Swaps in a nanobody directed at an integron gene cassette protein

The target was a bacterial integron gene cassette protein, possibly a single domain of it.

Target sequence: MSSHLALIERSNGKDLKRVEVQLTFTESSPGRHHWRGEFLSPSAAGILPNERLSLTLATGEKGTIRVRETHFNSRTPDATLIHFTGMGPLA

Starting nanobody, numbered sequentially along the chain: EVQLVESGGGLVQPGRSLTLSCAASGSIDDEELYGWYRQAPGKQRELVAAIVDSLIEYADSVKGRFTISRDNAKNSIYLQMNSLRPEDTALYYCARMDLDPGGEYYWGQGTQVTVSS

Predicted complex (target, then binder):
Amino acid sequence: MSSHLALIERSNGKDLKRVEVQLTFTESSPGRHHWRGEFLSPSAAGILPNERLSLTLATGEKGTIRVRETHFNSRTPDATLIHFTGMGPLA
Amino acid sequence: EVQLVESGGGLVQPGRSLTLSCAASGSIDDEELYGWYRQAPGKQRELVAAIVDSLIEYADSVKGRFTISRDNAKNSIYLQMNSLRPEDTALYYCARMDLDPGGEYYWGQGTQVTVSS
């Protein structure tokens, strides 16, 4: 798992968040890449499971993510933990 | 309109230090991503260090040697480069990654760093 600065925005481009994302990459066979990760989102952003988001790394690499789980912690009500999987390449 | 101007590059011997400065024409916004990037001849431009709010990322090749910082009062972003090596030779650019449209960069003109005996 590696830490990256990223921009996260909805597919319509209206919501932008700058977050630190934790990424995990695996390659099960040549040309078959799997990636997943997590980040803290403001709870007010209202990110939902199964939502598609755009991710842009500080390197300029771009990808699409699908939200798998969201975890709200009442002790930190302003932030929600988002777990996601990558859809296609990150390039 | 944001303009970014780099300075502080030069010719230095291996093992020495340099500080790069990036002056912004307007106020620096903690919520915008600023970064230092470099491009050596024949290579693609690569990330060196980036900062947004309190979050910082370094390229693996510079971790422990380079430090990015931001000074909002001076509208400036800095890169402290210690223990310089010949492979750090490159044209160094300051950039801001804009929110709208997402992921677009405003680039400075670059400052040359040459590390050689």

Every structure and every effect on binding described here came from computation rather than measurement.

The first variant, Tyr105→Phe in the nanobody's CDR3, scored above the starting design. The tyrosine had hydrogen-bonded to the backbone of target Ala58 and Gly60, whereas phenylalanine kept only the packing against Gly60. Nanobody Met97 also lost contact with target Ala58. The contacts do not explain the gain, though the hydroxyl may have cost more to strip of water than its bonds repaid. This variant became the template, the best design so far and the basis for further swaps.

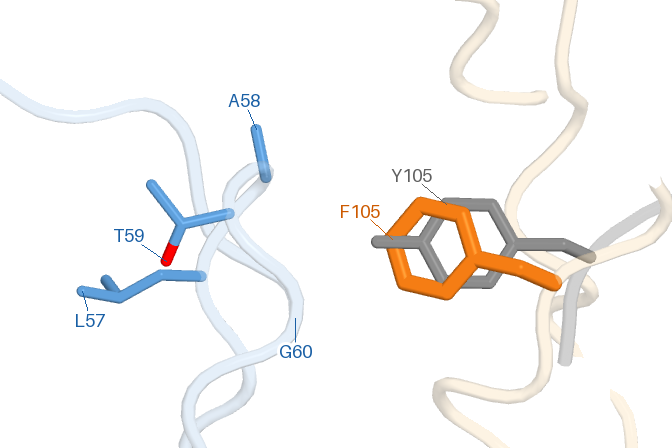
Tyr105→Phe beside target Ala58, Thr59 and Gly60, with the old side chain in gray, the new one in orange and the target in blue. In every panel, a dashed line is a polar contact in that particular model; the text goes by what most predictions agree on, which may be fewer bonds.

Met97→Trp, also in CDR3, ranked far worse and was discarded. Methionine had rested against target Leu7 and Thr56, but with tryptophan the nanobody could not be placed reliably on the target. The rigid double ring was probably too bulky for a space that suited a slender, flexible chain.

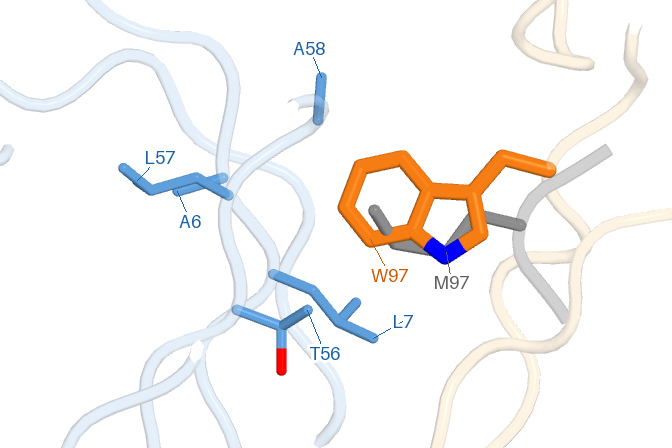
Met97→Trp with target Leu7, Thr56 and Ala58.

In CDR2, Glu57→Ser was predicted to be deleterious. Glutamate had lain along target His4 and Leu5 and hydrogen-bonded to the backbone of Leu5. Serine kept only the packing on Leu5, presumably because it was too short to reach the backbone of that strand. The template retained Glu57.

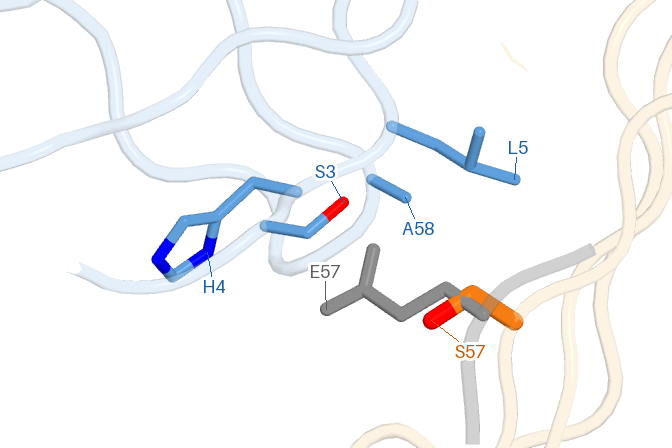
Glu57→Ser with target Ser3, His4 and Leu5.

The CDR3 swap Pro101→Gly was computed to be favorable and was carried forward. Neither residue made a lasting contact with the target. Elsewhere, however, nanobody Glu57 gained a hydrogen bond to target His4, and nanobody Leu99 reached target Lys17. Proline restricts the backbone and glycine frees it, so the loop may have settled more comfortably against the target.

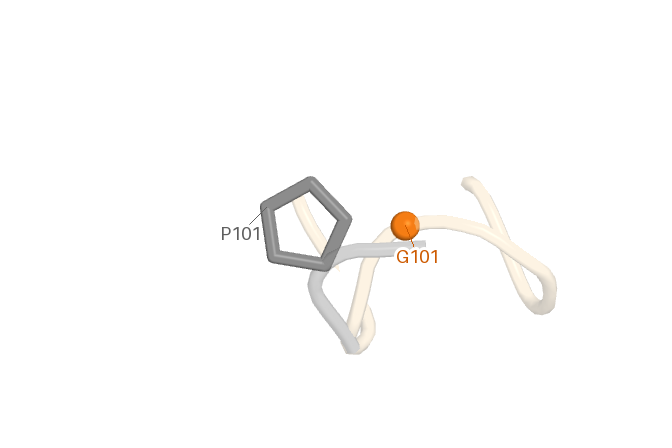
Pro101→Gly, with no target residue near enough to be drawn.

Leu33→Ile in CDR1 scored far below the template and was dropped. Leucine had packed against target Leu5 and Ala58, while isoleucine only grazed those two and target Ala6 and Leu7. Nanobody Met97 gained a contact with target Leu7, and nanobody Leu99 lost its contact with target Lys17. The two isomers are similarly hydrophobic, so shape was the likely cause: isoleucine branches closer to the backbone and puts less bulk at its tip.

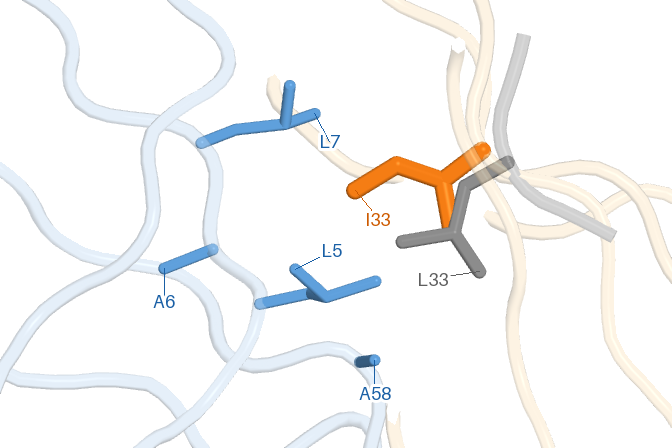
Leu33→Ile with target Leu5, Ala6, Leu7 and Ala58.

With Gly103→Tyr in CDR3, the nanobody was predicted to bind better. Glycine had hardly reached target Leu7 and Thr56. Tyrosine covered both, extended to target Leu16 and Lys62, and hydrogen-bonded to target Glu9. Other contacts shifted: nanobody Leu55, Met97 and Leu99 picked up target Val19, Ala58 and Leu16, respectively, while the losses included a salt bridge from nanobody Glu31 to target Arg18. Covering a largely nonpolar patch on the target's strands probably outweighed those losses. Tyr103 joined the template.

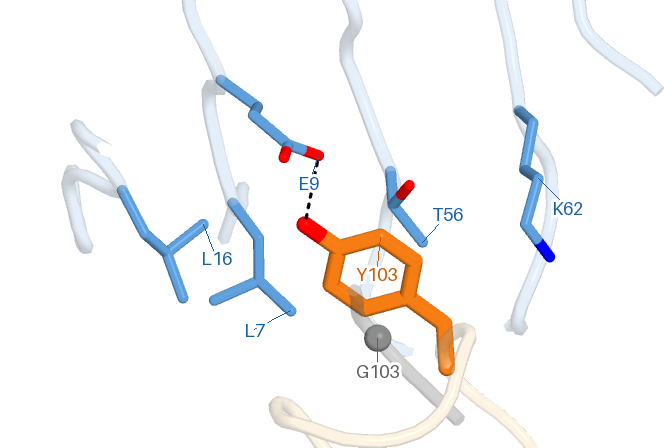
Gly103→Tyr with target Leu7, Glu9, Leu16, Thr56 and Lys62.

Val52→Ser in CDR2 was computed to be strongly unfavorable, so valine stayed. It had leaned on target Arg18, and the serine variant gave no trustworthy model of the complex. Arginine has a hydrocarbon stem beneath its charged tip, which plausibly suited valine better than a small, polar side chain.

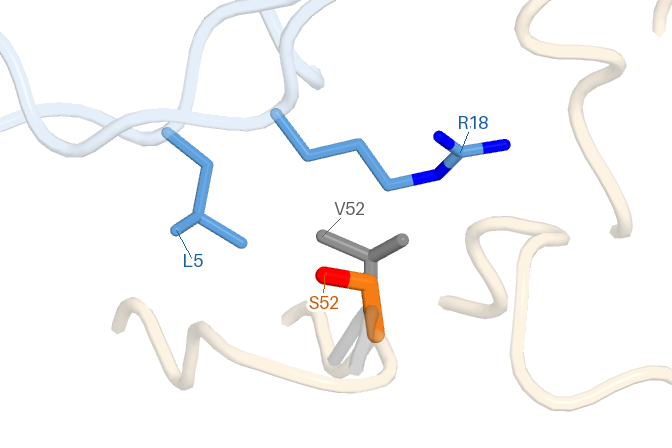
Val52→Ser, with the variant laid onto the earlier design's pose, beside target Leu5 and Arg18.

The CDR1 variant Glu32→Ala ranked worse and was not kept. Glu32 had formed a salt bridge with target Arg18 in the starting design, but it had no persistent target contact in the current template, and alanine had none either. Direct contacts therefore do not account for the result, although a longer-range attraction to the arginine may have been lost.

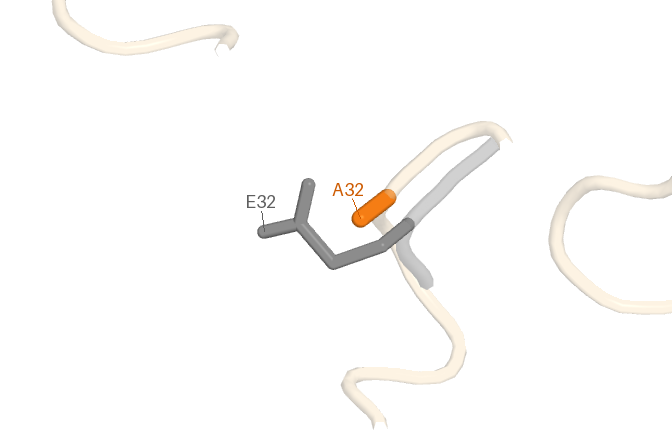
Glu32→Ala, with no target residue close enough to appear.

Met97→Leu in CDR3 scored below the template, which kept its methionine. That side chain now lay on target Thr56 and Ala58, whereas leucine met target Leu7 instead. Among other shifts, nanobody Leu99 lost its contact with Leu7, and nanobody Glu57 lost its hydrogen bond to target His4. Together with the tryptophan result, this suggested that the site favored an unbranched, adaptable chain.

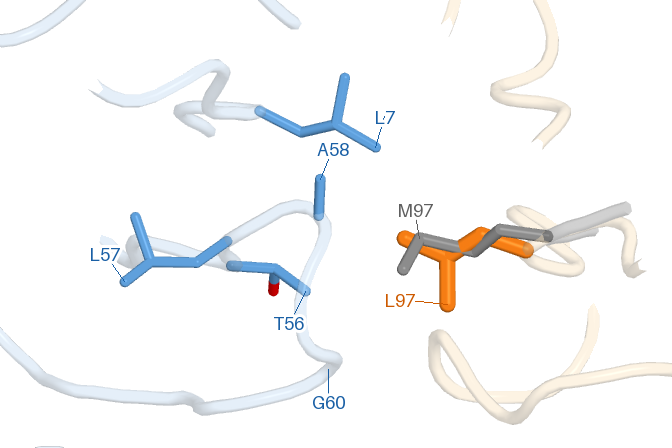
Met97→Leu with target Leu7, Thr56 and Ala58.

The variant carrying Glu57→Tyr in CDR2 was predicted to bind far worse and was set aside. Glutamate had been hydrogen-bonding to both target His4 and the backbone of target Leu5, and with tyrosine no dependable binding arrangement emerged. Since a small and a large hydroxyl-bearing residue had both fallen short, glutamate's combination of reach and carboxylate seemed to matter.

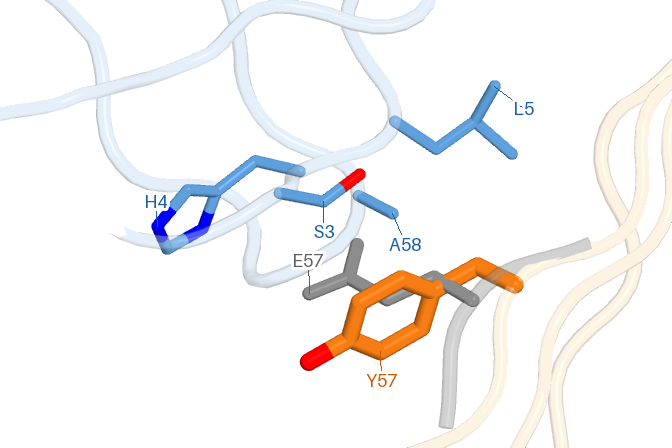
Glu57→Tyr with target Ser3, His4 and Leu5.

Nearby in CDR2, Leu55→Ile ranked far worse, and leucine remained. Leucine had contacted target Leu5 and Val19. Isoleucine kept Leu5 but traded Val19 for target Arg18, while nanobody Val52 gained a contact with Leu5. So modest a rearrangement does not readily explain so large a drop, but as at nanobody position 33, branching next to the backbone may have fitted poorly.

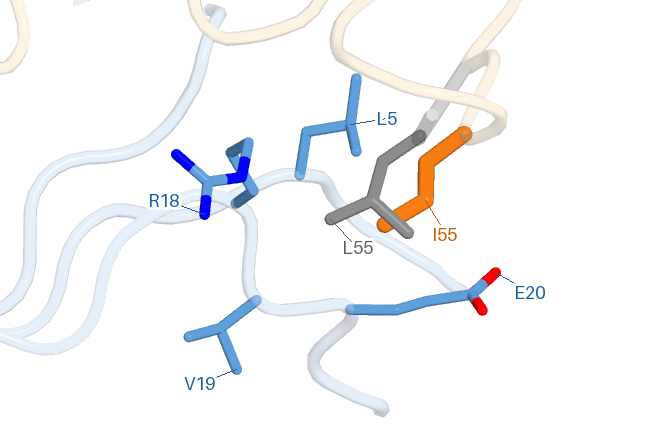
Leu55→Ile with target Leu5, Arg18, Val19 and Glu20.

Leu99→Glu in CDR3 was computed to be unfavorable and was rejected. Leucine had bridged target Leu7 and Leu16. Glutamate held only Leu16 and formed no salt bridge with the nearby target Arg18, and the hydrogen bond from nanobody Glu57 to target His4 disappeared. A charge without a partner was probably costly beside two leucines.

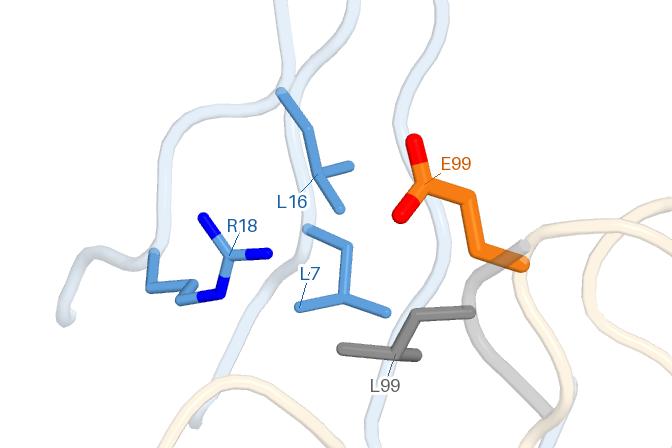
Leu99→Glu with target Leu7, Leu16 and Arg18.

Phe105→Tyr, which restored the original CDR3 residue, scored below the template. Phenylalanine had sat against target Thr59 and Gly60. Tyrosine exchanged that packing for a hydrogen bond to the backbone of target Ala58, and nanobody Leu33 and Met97 both lost touch with that alanine. The plain ring had now been preferred in two backgrounds, and Phe105 stayed.

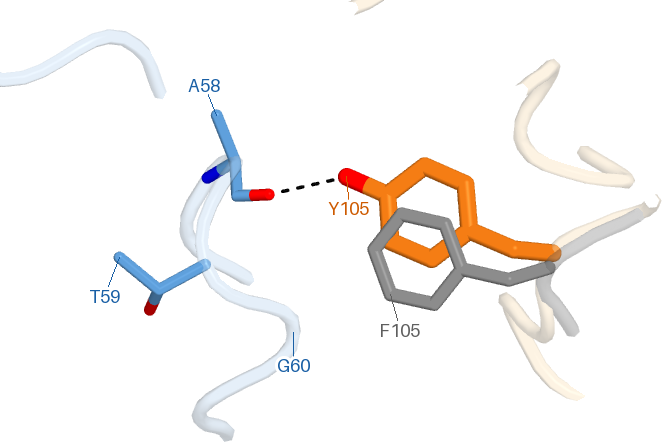
Phe105→Tyr with target Ala58, Thr59 and Gly60.

The CDR3 swap Leu99→Phe was predicted to be neutral. The ring spanned target Leu7 and Leu16 just as leucine had, although nanobody Met97 lost its contact with target Ala58. The site apparently accepted a larger hydrophobic group without rewarding it, and the template kept Leu99.

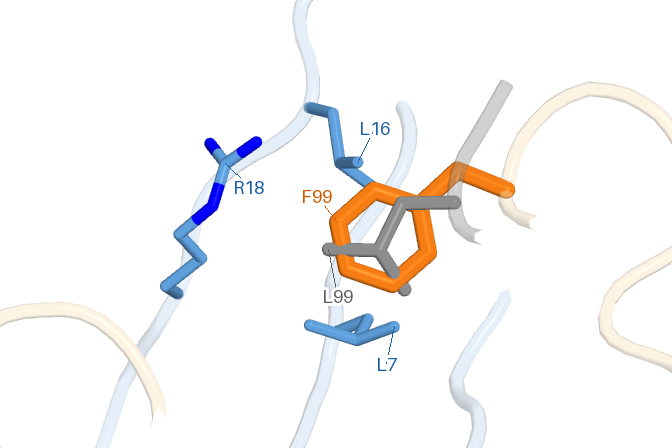
Leu99→Phe with target Leu7, Leu16 and Arg18.

At the same position, Leu99→Ser was predicted to be strongly deleterious and was not adopted. Serine lost target Leu7 and only brushed target Leu16. Changes elsewhere, including a regained salt bridge between nanobody Glu31 and target Arg18, did not compensate. The series suggested that covering the two leucines was what counted: leucine and phenylalanine reached both, glutamate one, and serine scarcely either.

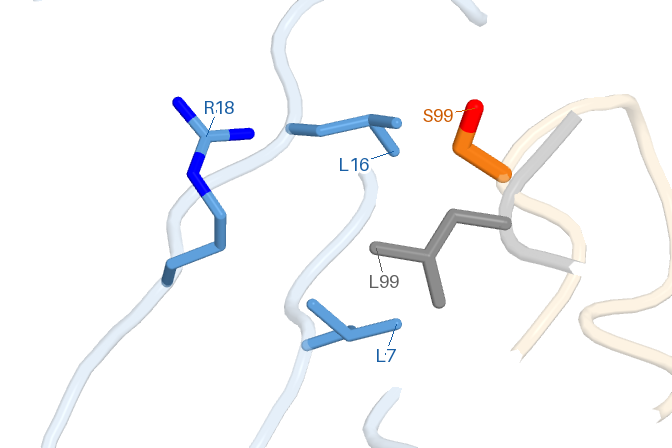
Leu99→Ser with target Leu7, Leu16 and Arg18.

Tyr103→Met in CDR3 ranked about level with the template, so tyrosine was retained. Methionine preserved the packing on target Leu7, Leu16 and Thr56, but lacked the contact with target Lys62 and the hydrogen bond to target Glu9. This implied that the earlier gain over glycine came mainly from filling nonpolar space.

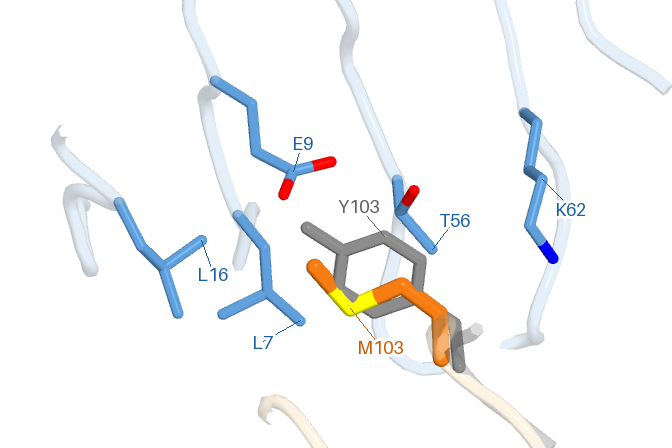
Tyr103→Met with target Leu7, Glu9, Leu16, Thr56 and Lys62.

In CDR1, Glu31→Asp left predicted binding essentially unchanged, and the template kept glutamate. Both residues hydrogen-bonded to target Arg18 through their own backbone, and aspartate added some packing against it. A bond made by the main chain would be expected to tolerate a shorter side chain.

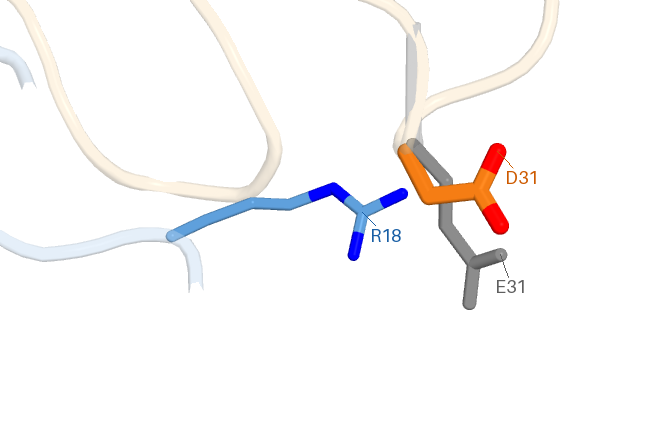
Glu31→Asp with target Arg18.

Phe105→Ile in CDR3 scored far below the template and was discarded. Phenylalanine had covered target Thr59 and Gly60, while the isoleucine variant could not be positioned with any certainty. Glycine leaves the target backbone exposed, and a flat ring probably lay on that surface better than a branched aliphatic group could.

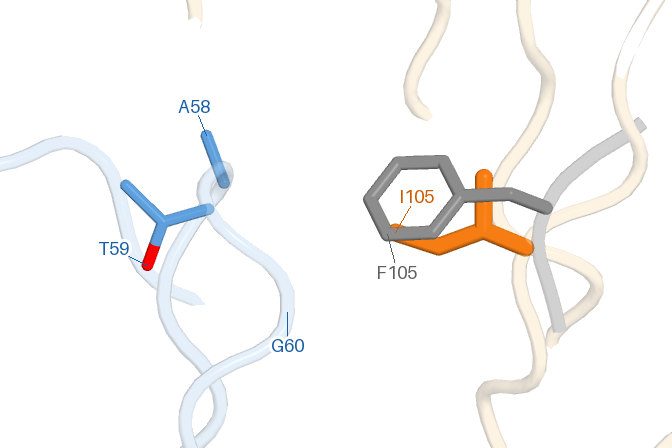
Phe105→Ile with target Ala58, Thr59 and Gly60.

The best design overall was Pro101→Gly/Gly103→Tyr/Tyr105→Phe. It ranked far better than the starting nanobody, and its interface was predicted with confidence.

Final sequence: EVQLVESGGGLVQPGRSLTLSCAASGSIDDEELYGWYRQAPGKQRELVAAIVDSLIEYADSVKGRFTISRDNAKNSIYLQMNSLRPEDTALYYCARMDLDGGYEFYWGQGTQVTVSS

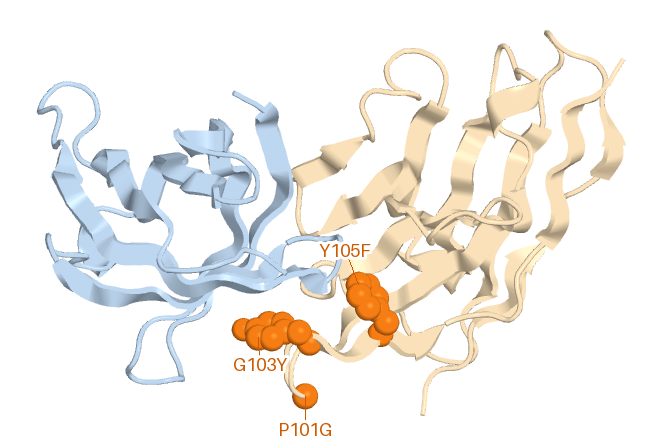
The whole final complex, with the target in pale blue, the nanobody in pale orange and the side chains that differ from the start as orange spheres.

Taken together, the predictions favored a binder that covered the target's nonpolar strand surface at Leu5, Leu7, Leu16 and Thr56, along with the adjoining stretch from Ala58 to Gly60. In the nanobody's CDR3, that meant flexible methionine at 97, leucine or phenylalanine at 99, a large residue such as tyrosine or methionine at 103, and phenylalanine at 105. Glycine was preferred to proline at 101 despite making no steady contact.

In the nanobody's other loops, the predictions favored leucine at 33 and 55, valine at 52 against target Arg18, and glutamate at 57 to bond with target His4 and the Leu5 backbone. Nanobody position 31 accepted either acidic residue, and position 32 did better with glutamate than alanine. Framework Tyr37 and Leu47 met the target's Ala58 loop but were never varied.

The changes to avoid, by these predictions, were isoleucine at nanobody positions 33, 55 or 105, serine at 52, 57 or 99, bulky rings at 57 or 97, leucine at 97, and a negative charge at 99. Hydrophobic side chains needed a matching shape, and at 103 and 105 close packing appeared to count for more than an added hydrogen bond.